# Designing a minibinder against 2-dehydro-3-deoxy-6-phosphogalactonate aldolase

A tryptophan on a helix near the C-terminus marks this site on 2-dehydro-3-deoxy-6-phosphogalactonate aldolase from Enterobacterales. Around it lie hydrophobic strands and several charged side chains. All structures and binding effects described here come from computer prediction, not from experiments.

Target sequence: MAKVVGSRGFVGAGTVLTEHQVYQVADAGGQLIISPNMEPSVIRASCELGLTSLPGIATPSEAFTALHAGASALKLFPAELITPAIVKAMRAVLPAEAVCLPVGGINPDAEQMRRYRQSGARGFGLGGGLYQPGISLTTLRERALAYNSAWHQADKK

Starting sequence of the 66-residue binder: DDEQFLLMMFPTLEEFTADITPEEVRIEFDNGDDIIIDLGNDDGNSDVIVFVDDKGRITIFIRKHN

Modelled complex:
């Protein structure tokens, strides 16, 4: 059975859809609200409670609505459709402080990550490329190392 | 700003502990295997959150300040 442990890590939730769930996470001492969608009431509640909010968006309208509600960063989902060229187009209209994180379809590939960074992405979300049902812990470890290495390599010129 | 973020999510496969130092995040499983995420610089300015979400996924969120 898994437990939440960390010297600087706190409780959070990865699929927060309602304002009520935000309060539940906050009551449990959580600091991070991750959502698959963009729901303004969830974002506003998170912001009012001082929590980090990471809603999913795919369009400029969703991005502006999320930022207006107080989102801390924007999950650009799915990154298979939101290419570096689309990120660049979004960055051209979004406020400079907006943090954009492509999620989905990201490979352990420094060149791909570098293209996103050069287009204005400030990080990545990694899930499906790390794990599929049935893989061994050894395979998961190897993939995590590959992503970590590519991420640092993309941070260099 | 030079901040870089990484969000990693994967199911917990076994019981584990997490150890966070300025240099790395180490997920140690009860069977002795580990997953190590190198934070990439030694200044200790990375912020890290590690938790298990409501779907049983280990979630690691890193803010690296350059």
């Amino acid at each position: 059975m898994a437990k939440v442990v960390g010297s600087r890590g706190f409780v959070g939730a990865g699929t927060v859809l309602t304002e009520h769930q935000v309060y539940q996470v906050a009551d449990a001492g959580g600091q991070l609200i991750i959502s698959p969608n963009m729901e303004p009431s969830v974002i506003r509640a998170s912001c009012e409670l001082g929590l980090t909010s990471l809603p999913g968006i795919a369009t400029p309208s969703e991005a502006f609505t999320a930022l207006h509600a107080g989102a801390s960063a924007l999950k650009l989902f799915p990154a298979e459709l939101i290419t570096p060229a689309i990120v660049k187009a979004m960055r051209a209209v979004l406020p400079a402080e907006a943090v954009c994180l492509p999620v989905g379809g990201i490979n352990p590939d420094a060149e791909q990550m570098r293209r996103y960074r050069q287009s204005g992405a400030r990080g990545f979300g990694l899930g499906g490329g790390l794990y599929q049902p049935g893989i061994s812990l050894t395979t998961l470890r190897e993939r995590a190392l590959a992503y970590n290495s590519a991420w640092h390599q993309a941070d260099k010129k | 700003d030079d901040e870089q973020f990484l969000l990693m999510m994967f199911p917990t496969l076994e019981e584990f502990t997490a150890d966070i130092t300025p240099e790395e995040v180490r997920i140690e499983f009860d069977n002795g295997d580990d997953i190590i995420i190198d934070l990439g610089n030694d200044d200790g300015n990375s912020d890290v959150i590690v938790f298990v979400d409501d779907k049983g996924r280990i979630t690691i969120f890193i803010r690296k300040h350059n």

Mutations always belong to the binder. Each variant is built on the current lead, the best design so far, and compared with it.

## 1. Phe5Tyr

The Phe5Tyr variant should bind better than the starting design: agree or disagree? Disagree; it is predicted to bind worse and is dropped. In the binder's first strand, either ring rests against target Val99, Leu101 and Arg122, while the backbone pairs with target Arg122 and Phe124. A salt bridge to target Arg141 shifts from binder Asp33 to Asp34, but the contacts offer no clear explanation.

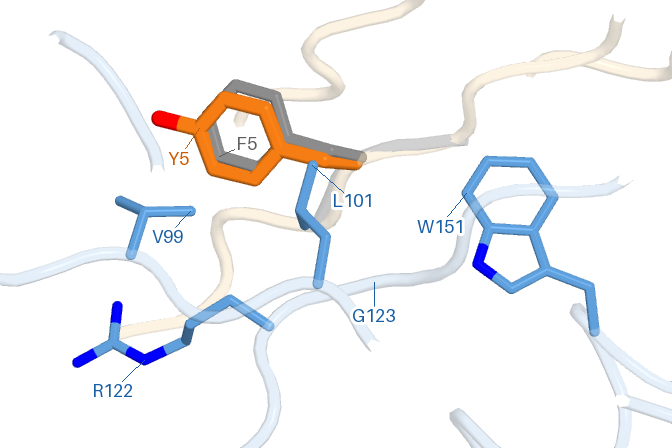
Phe5Tyr beside target Val99, Leu101 and Arg122, with the old side chain gray, the new one orange and target residues blue. Only one of the repeated predictions is pictured each time, with dashes for its possible hydrogen bonds; some don't hold up in repeat predictions, and the text doesn't count them.

## 2. Lys64Met

Does Lys64Met compromise binding? Yes, predicted binding is severely compromised. In the sixth strand, lysine lies against target Trp151, hydrogen-bonds to His152 and forms a salt bridge with Asp155. Methionine cannot supply the charged tip, which probably matters, although the variant yields no reliable complex to inspect. Lysine stays.

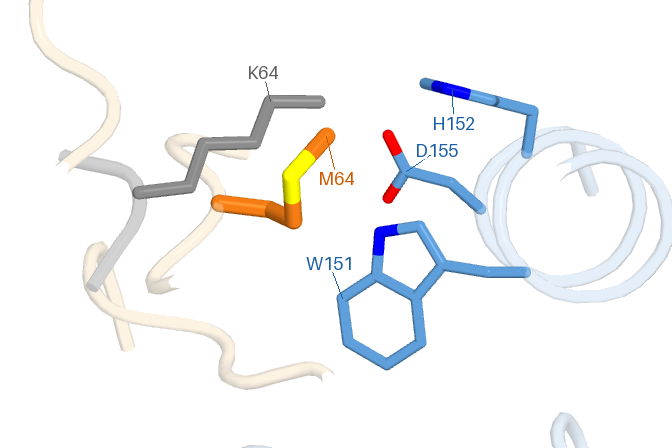
Lys64Met with target Trp151, His152 and Asp155.

## 3. Phe29Tyr

Which binds more strongly, Phe29Tyr or the current lead? The variant appears stronger in the prediction and becomes the lead. Both rings touch target Leu137 from the third strand. Binder Asp34 gains a salt bridge with target Arg141, but it also does so in variant 1, so the cause remains uncertain.

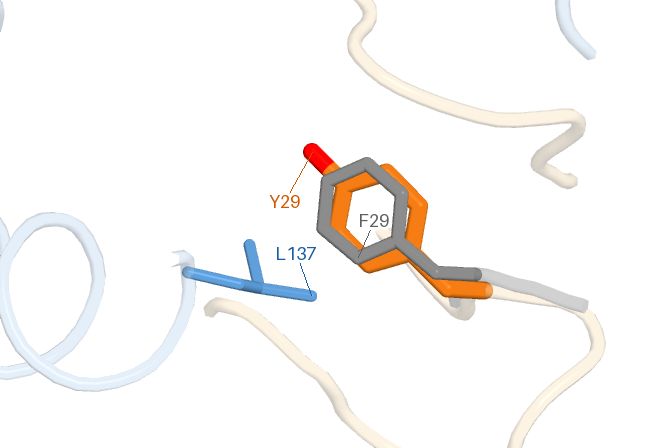
Phe29Tyr next to target Leu137.

## 4. Glu3Asp, Asp19Thr and Ile37Leu

Do Glu3Asp, Asp19Thr and Ile37Leu together improve or worsen binding? They improve predicted binding, and all three are carried forward. In the fourth strand, Leu37 settles against target Ala144 and Asn148, which isoleucine only grazes. Loop position 3 still brushes target Arg122, while Thr19 in the second strand comes within reach of target Ala2, Lys3 and Val4.

Binder Gln4 and Phe5 also gain contact with target Trp151, and binder Ala18 pairs with the backbone of target Val5. Leucine's shape may fit the helix better, but no single mutation can take the credit.

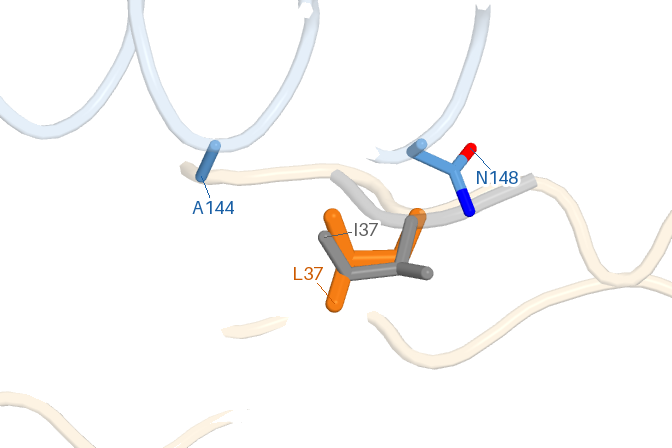
Ile37Leu with target Ala144 and Asn148.

## 5. Leu6Ile

Leu6Ile should outperform the current lead: agree or disagree? Disagree; it is predicted to bind far worse and is discarded. Leucine reaches from the first strand to target Phe124, Leu126 and Trp151. Isoleucine misses Phe124, and the backbone hydrogen bond from binder Phe5 to target Trp151 disappears. Branching closer to the backbone may disturb how this stretch of strand sits.

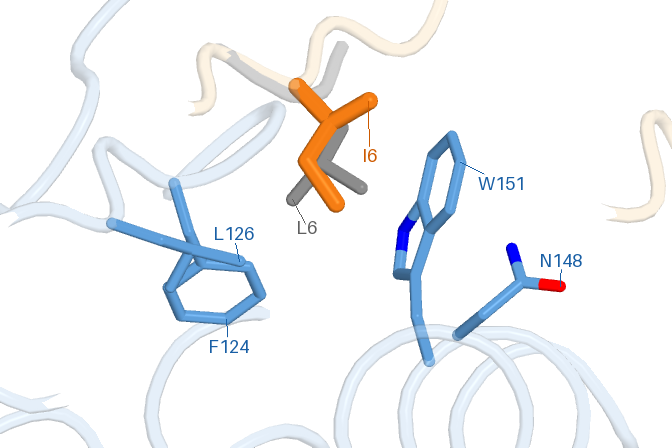
Leu6Ile among target Phe124, Leu126 and Trp151.

## 6. Phe61Leu

Does Phe61Leu weaken binding? No, predicted binding is intact, though the lead stays unchanged. Phenylalanine in the sixth strand touches target Leu32, Thr52 and Leu54, whereas leucine makes no lasting contact. The ring therefore seems dispensable, at least when its replacement is hydrophobic.

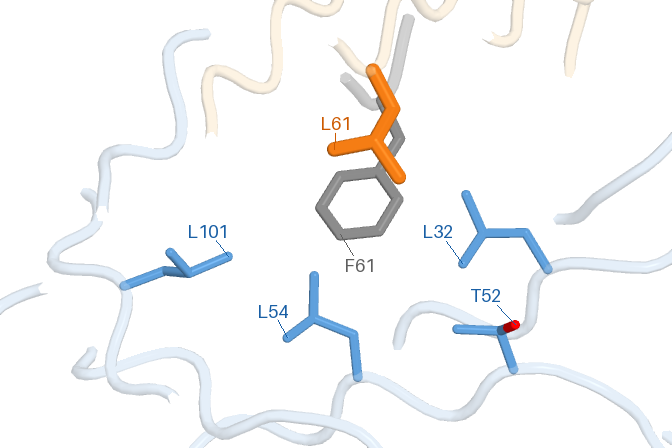
Phe61Leu near target Leu32, Thr52 and Leu54.

## 7. Leu39Ser, Asp53Trp and Phe61Glu

How does the combination of Leu39Ser, Asp53Trp and Phe61Glu rank against the current lead? The lead is predicted to bind far more strongly and is kept. The variant has no dependable modelled arrangement on the target.

In the lead, loop residue Leu39 skims target His152, and Asp53 in the fifth strand lies against target Ala13 and Gly14. Tryptophan might crowd that loop, or Glu61 might bury a charge beside target Leu32 and Leu54. These possibilities cannot be separated.

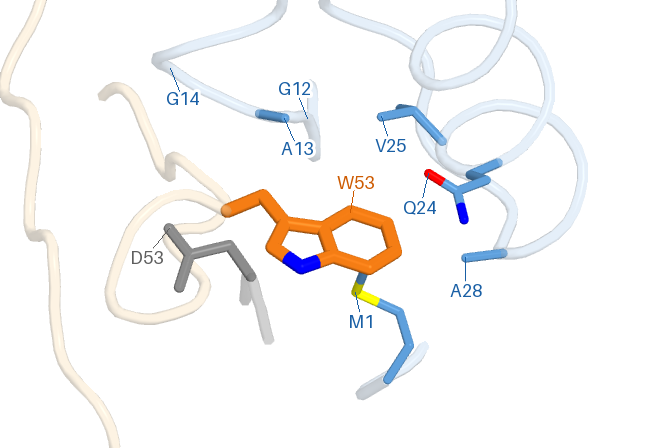
Asp53Trp near target Gly12, Ala13 and Gly14.

## 8. Phe51Gln

Does Phe51Gln improve or worsen binding? It improves predicted binding and gives the new lead. Phenylalanine in the fifth strand contacts target Gly12 and Leu32. Glutamine touches target Val11 and Leu32 and adds hydrogen bonds to the backbone of Gln31 and Leu32. Its amide plausibly satisfies polar groups that a phenyl ring cannot. Binder Thr59 also gains contact with target Leu32 and Ile34.

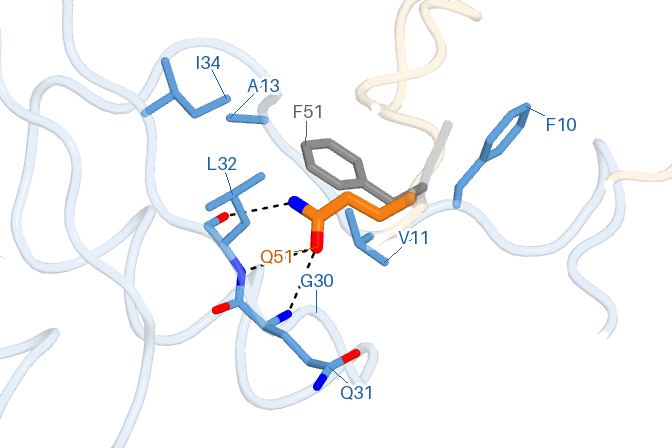
Phe51Gln with target Val11, Gln31 and Leu32.

## 9. Gln4Arg, Met9Gln and Asp33Glu

Gln4Arg, Met9Gln and Asp33Glu together should beat the current lead: agree or disagree? Disagree; predicted binding is about equal, and none is kept. In the first strand, Arg4 gains a salt bridge with target Asp155 but replaces a hydrogen bond to target Arg117 with a close approach of like charges. Gln9 loses contact with target Ile34, while Glu33 in the fourth strand adds a hydrogen bond to target Thr138. Gains and losses may cancel.

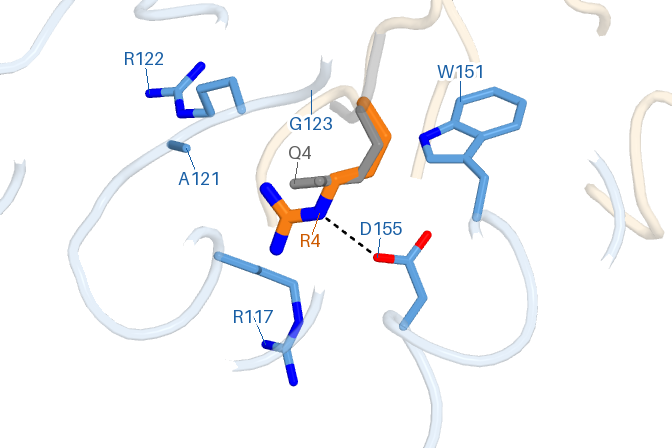
Gln4Arg with target Arg117, Trp151 and Asp155.

## 10. Gln4Arg, Tyr29Phe and Gln51Phe

Do Gln4Arg, Tyr29Phe and Gln51Phe together compromise binding? Yes, predicted binding weakens, so the lead stands. Arg4 again meets both target Asp155 and Arg117. Phe29 still touches target Leu137, but Phe51 forfeits the hydrogen bonds to target Gln31 and Leu32. Undoing two earlier gains is a likely explanation, though arginine's share is not isolated.

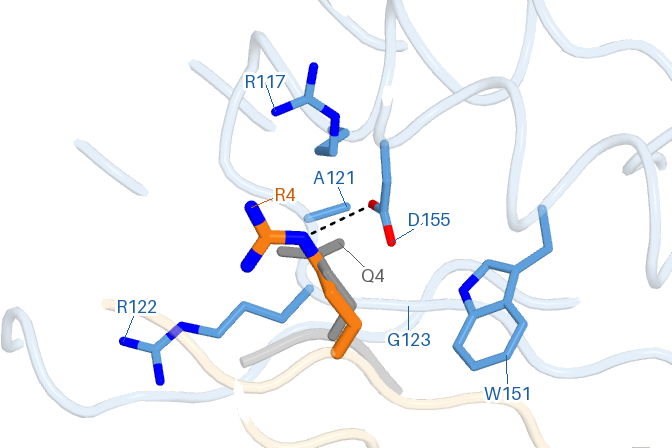
Gln4Arg near target Arg117, Arg122 and Asp155.

## 11. Phe5Tyr

Which binds more strongly, the current lead or its Phe5Tyr variant? Neither; their predictions look equivalent, and phenylalanine stays. Tyrosine preserves the contacts with target Val99, Leu101 and Arg122 and the backbone bonds. Since the same mutation fares worse in variant 1, its cost seems to depend on the surrounding design.

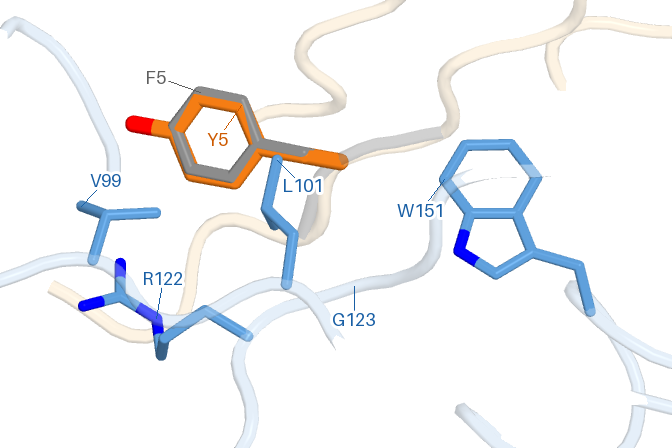
Phe5Tyr with target Val99, Leu101, Arg122 and Trp151.

## 12. Asp1Ser

Does Asp1Ser improve or worsen binding? Neither; it looks neutral in the prediction and is not adopted. The terminal aspartate forms a salt bridge with target Arg122, which serine hardly reaches. An ion pair at a chain end, probably mobile and wet, may contribute little.

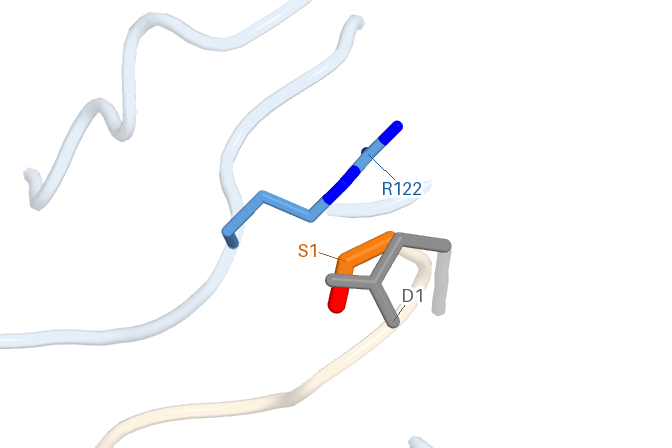
Asp1Ser beside target Arg122.

## 13. Ile20Trp

Ile20Trp should bind better than the current lead: agree or disagree? Disagree; it is predicted to be about equal, so isoleucine remains. Both residues pair with the backbone of target Lys3 from the second strand. Tryptophan extends the side-chain contact to target Val4 and Val5, but binder Val50 loses its hold on that Val5, perhaps offsetting the gain.

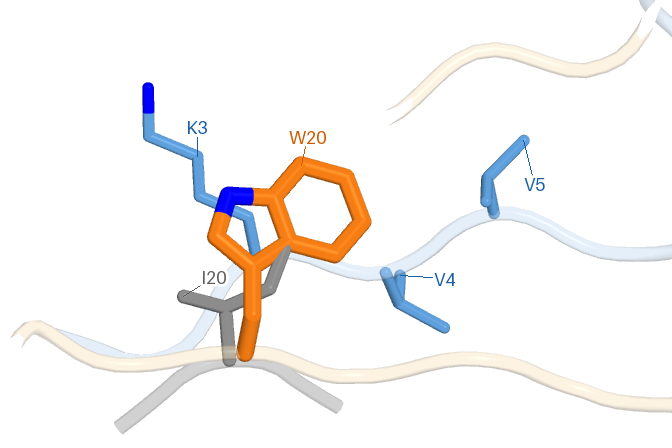
Ile20Trp along target Lys3, Val4 and Val5.

## 14. Met9Gln

Does Met9Gln alone weaken binding? No, predicted binding holds steady, and the lead is unchanged. Glutamine gives up methionine's contact with target Ile34 but keeps the backbone hydrogen bond with target Leu126. Strand pairing may matter more here than the side chain.

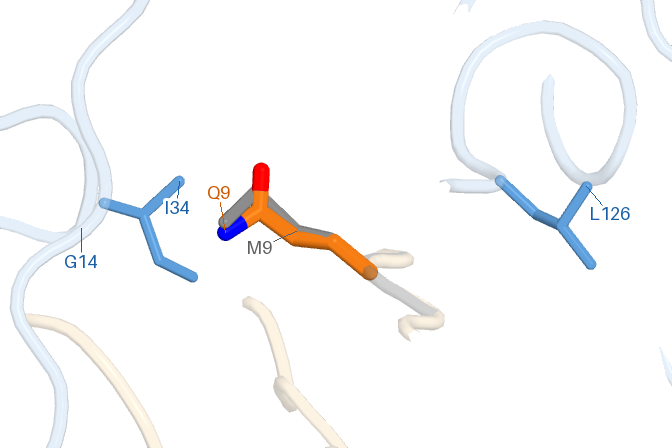
Met9Gln with target Ile34 and Leu126.

## 15. Asp3Glu, Ala18Val and Thr19Phe

How do Asp3Glu, Ala18Val and Thr19Phe together rank against the current lead? The lead is predicted to bind more strongly and is retained. Position 3 trades a backbone hydrogen bond to target Arg122 for a salt bridge. Val18 keeps the pairing with target Val5, and Phe19 rests on target Val4. Binder Leu13 loses contact with target Tyr131. Extra bulk may unsettle the second strand, but the responsible mutation is unknown.

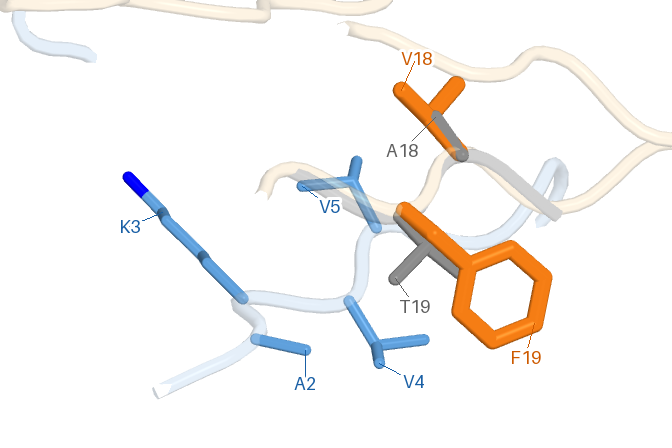
Ala18Val and Thr19Phe along target Lys3, Val4 and Val5.

## 16. Gly56Asp

Does Gly56Asp improve or worsen binding? Neither; the predicted effect is neutral, and glycine stays. This sixth-strand position makes no consistent target contact with either residue, which probably explains its tolerance.

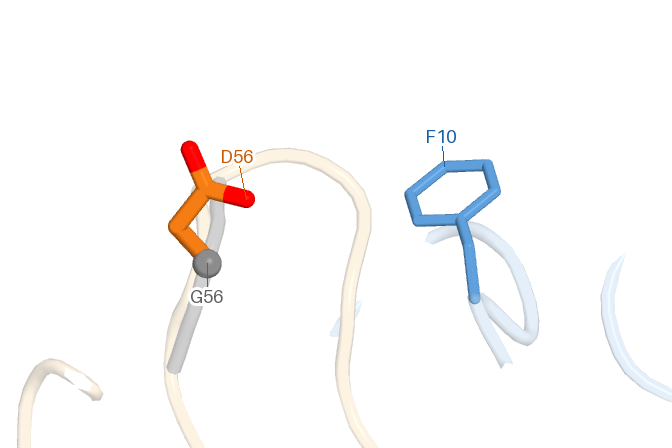
Gly56Asp with target Phe10.

## What this target wants from a binder

The best design is variant 8, carrying Glu3Asp, Asp19Thr, Phe29Tyr, Ile37Leu and Phe51Gln. Its modelled interface is confident, and it is predicted to bind far better than the start.

Final sequence: DDDQFLLMMFPTLEEFTATITPEEVRIEYDNGDDIILDLGNDDGNSDVIVQVDDKGRITIFIRKHN

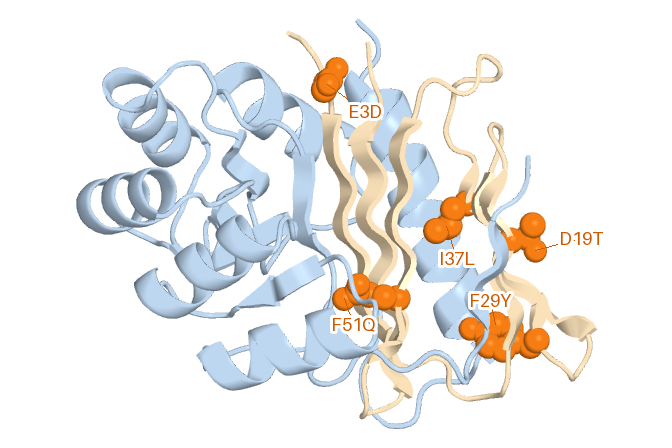
The final complex, with the target pale blue, the binder pale orange and side chains that differ from the start as orange spheres.

The predictions favor a binder that supplies partner strands. Binder positions 5, 7 and 9 pair with target Arg122, Phe124 and Leu126, while positions 16, 18 and 20 pair with the target's N-terminal stretch. Hydrophobic side chains line the first strand, including Phe5, Met8 and especially Leu6 beside target Leu126 and Trp151.

They also favor lysine at binder position 64, facing target His152 and Asp155, and a hydrogen-bonding glutamine at 51, facing the backbone of target Gln31 and Leu32. Tyrosine is preferred at 29 for unclear reasons, while leucine at 37 is supported only as part of a group. Binder positions 1, 9, 20, 56 and 61 tolerate the single mutations tried.

The predictions argue most strongly against isoleucine at 6, methionine at 64, and the combination of Ser39, Trp53 and Glu61. Larger side chains and additional salt bridges do not by themselves improve predicted binding.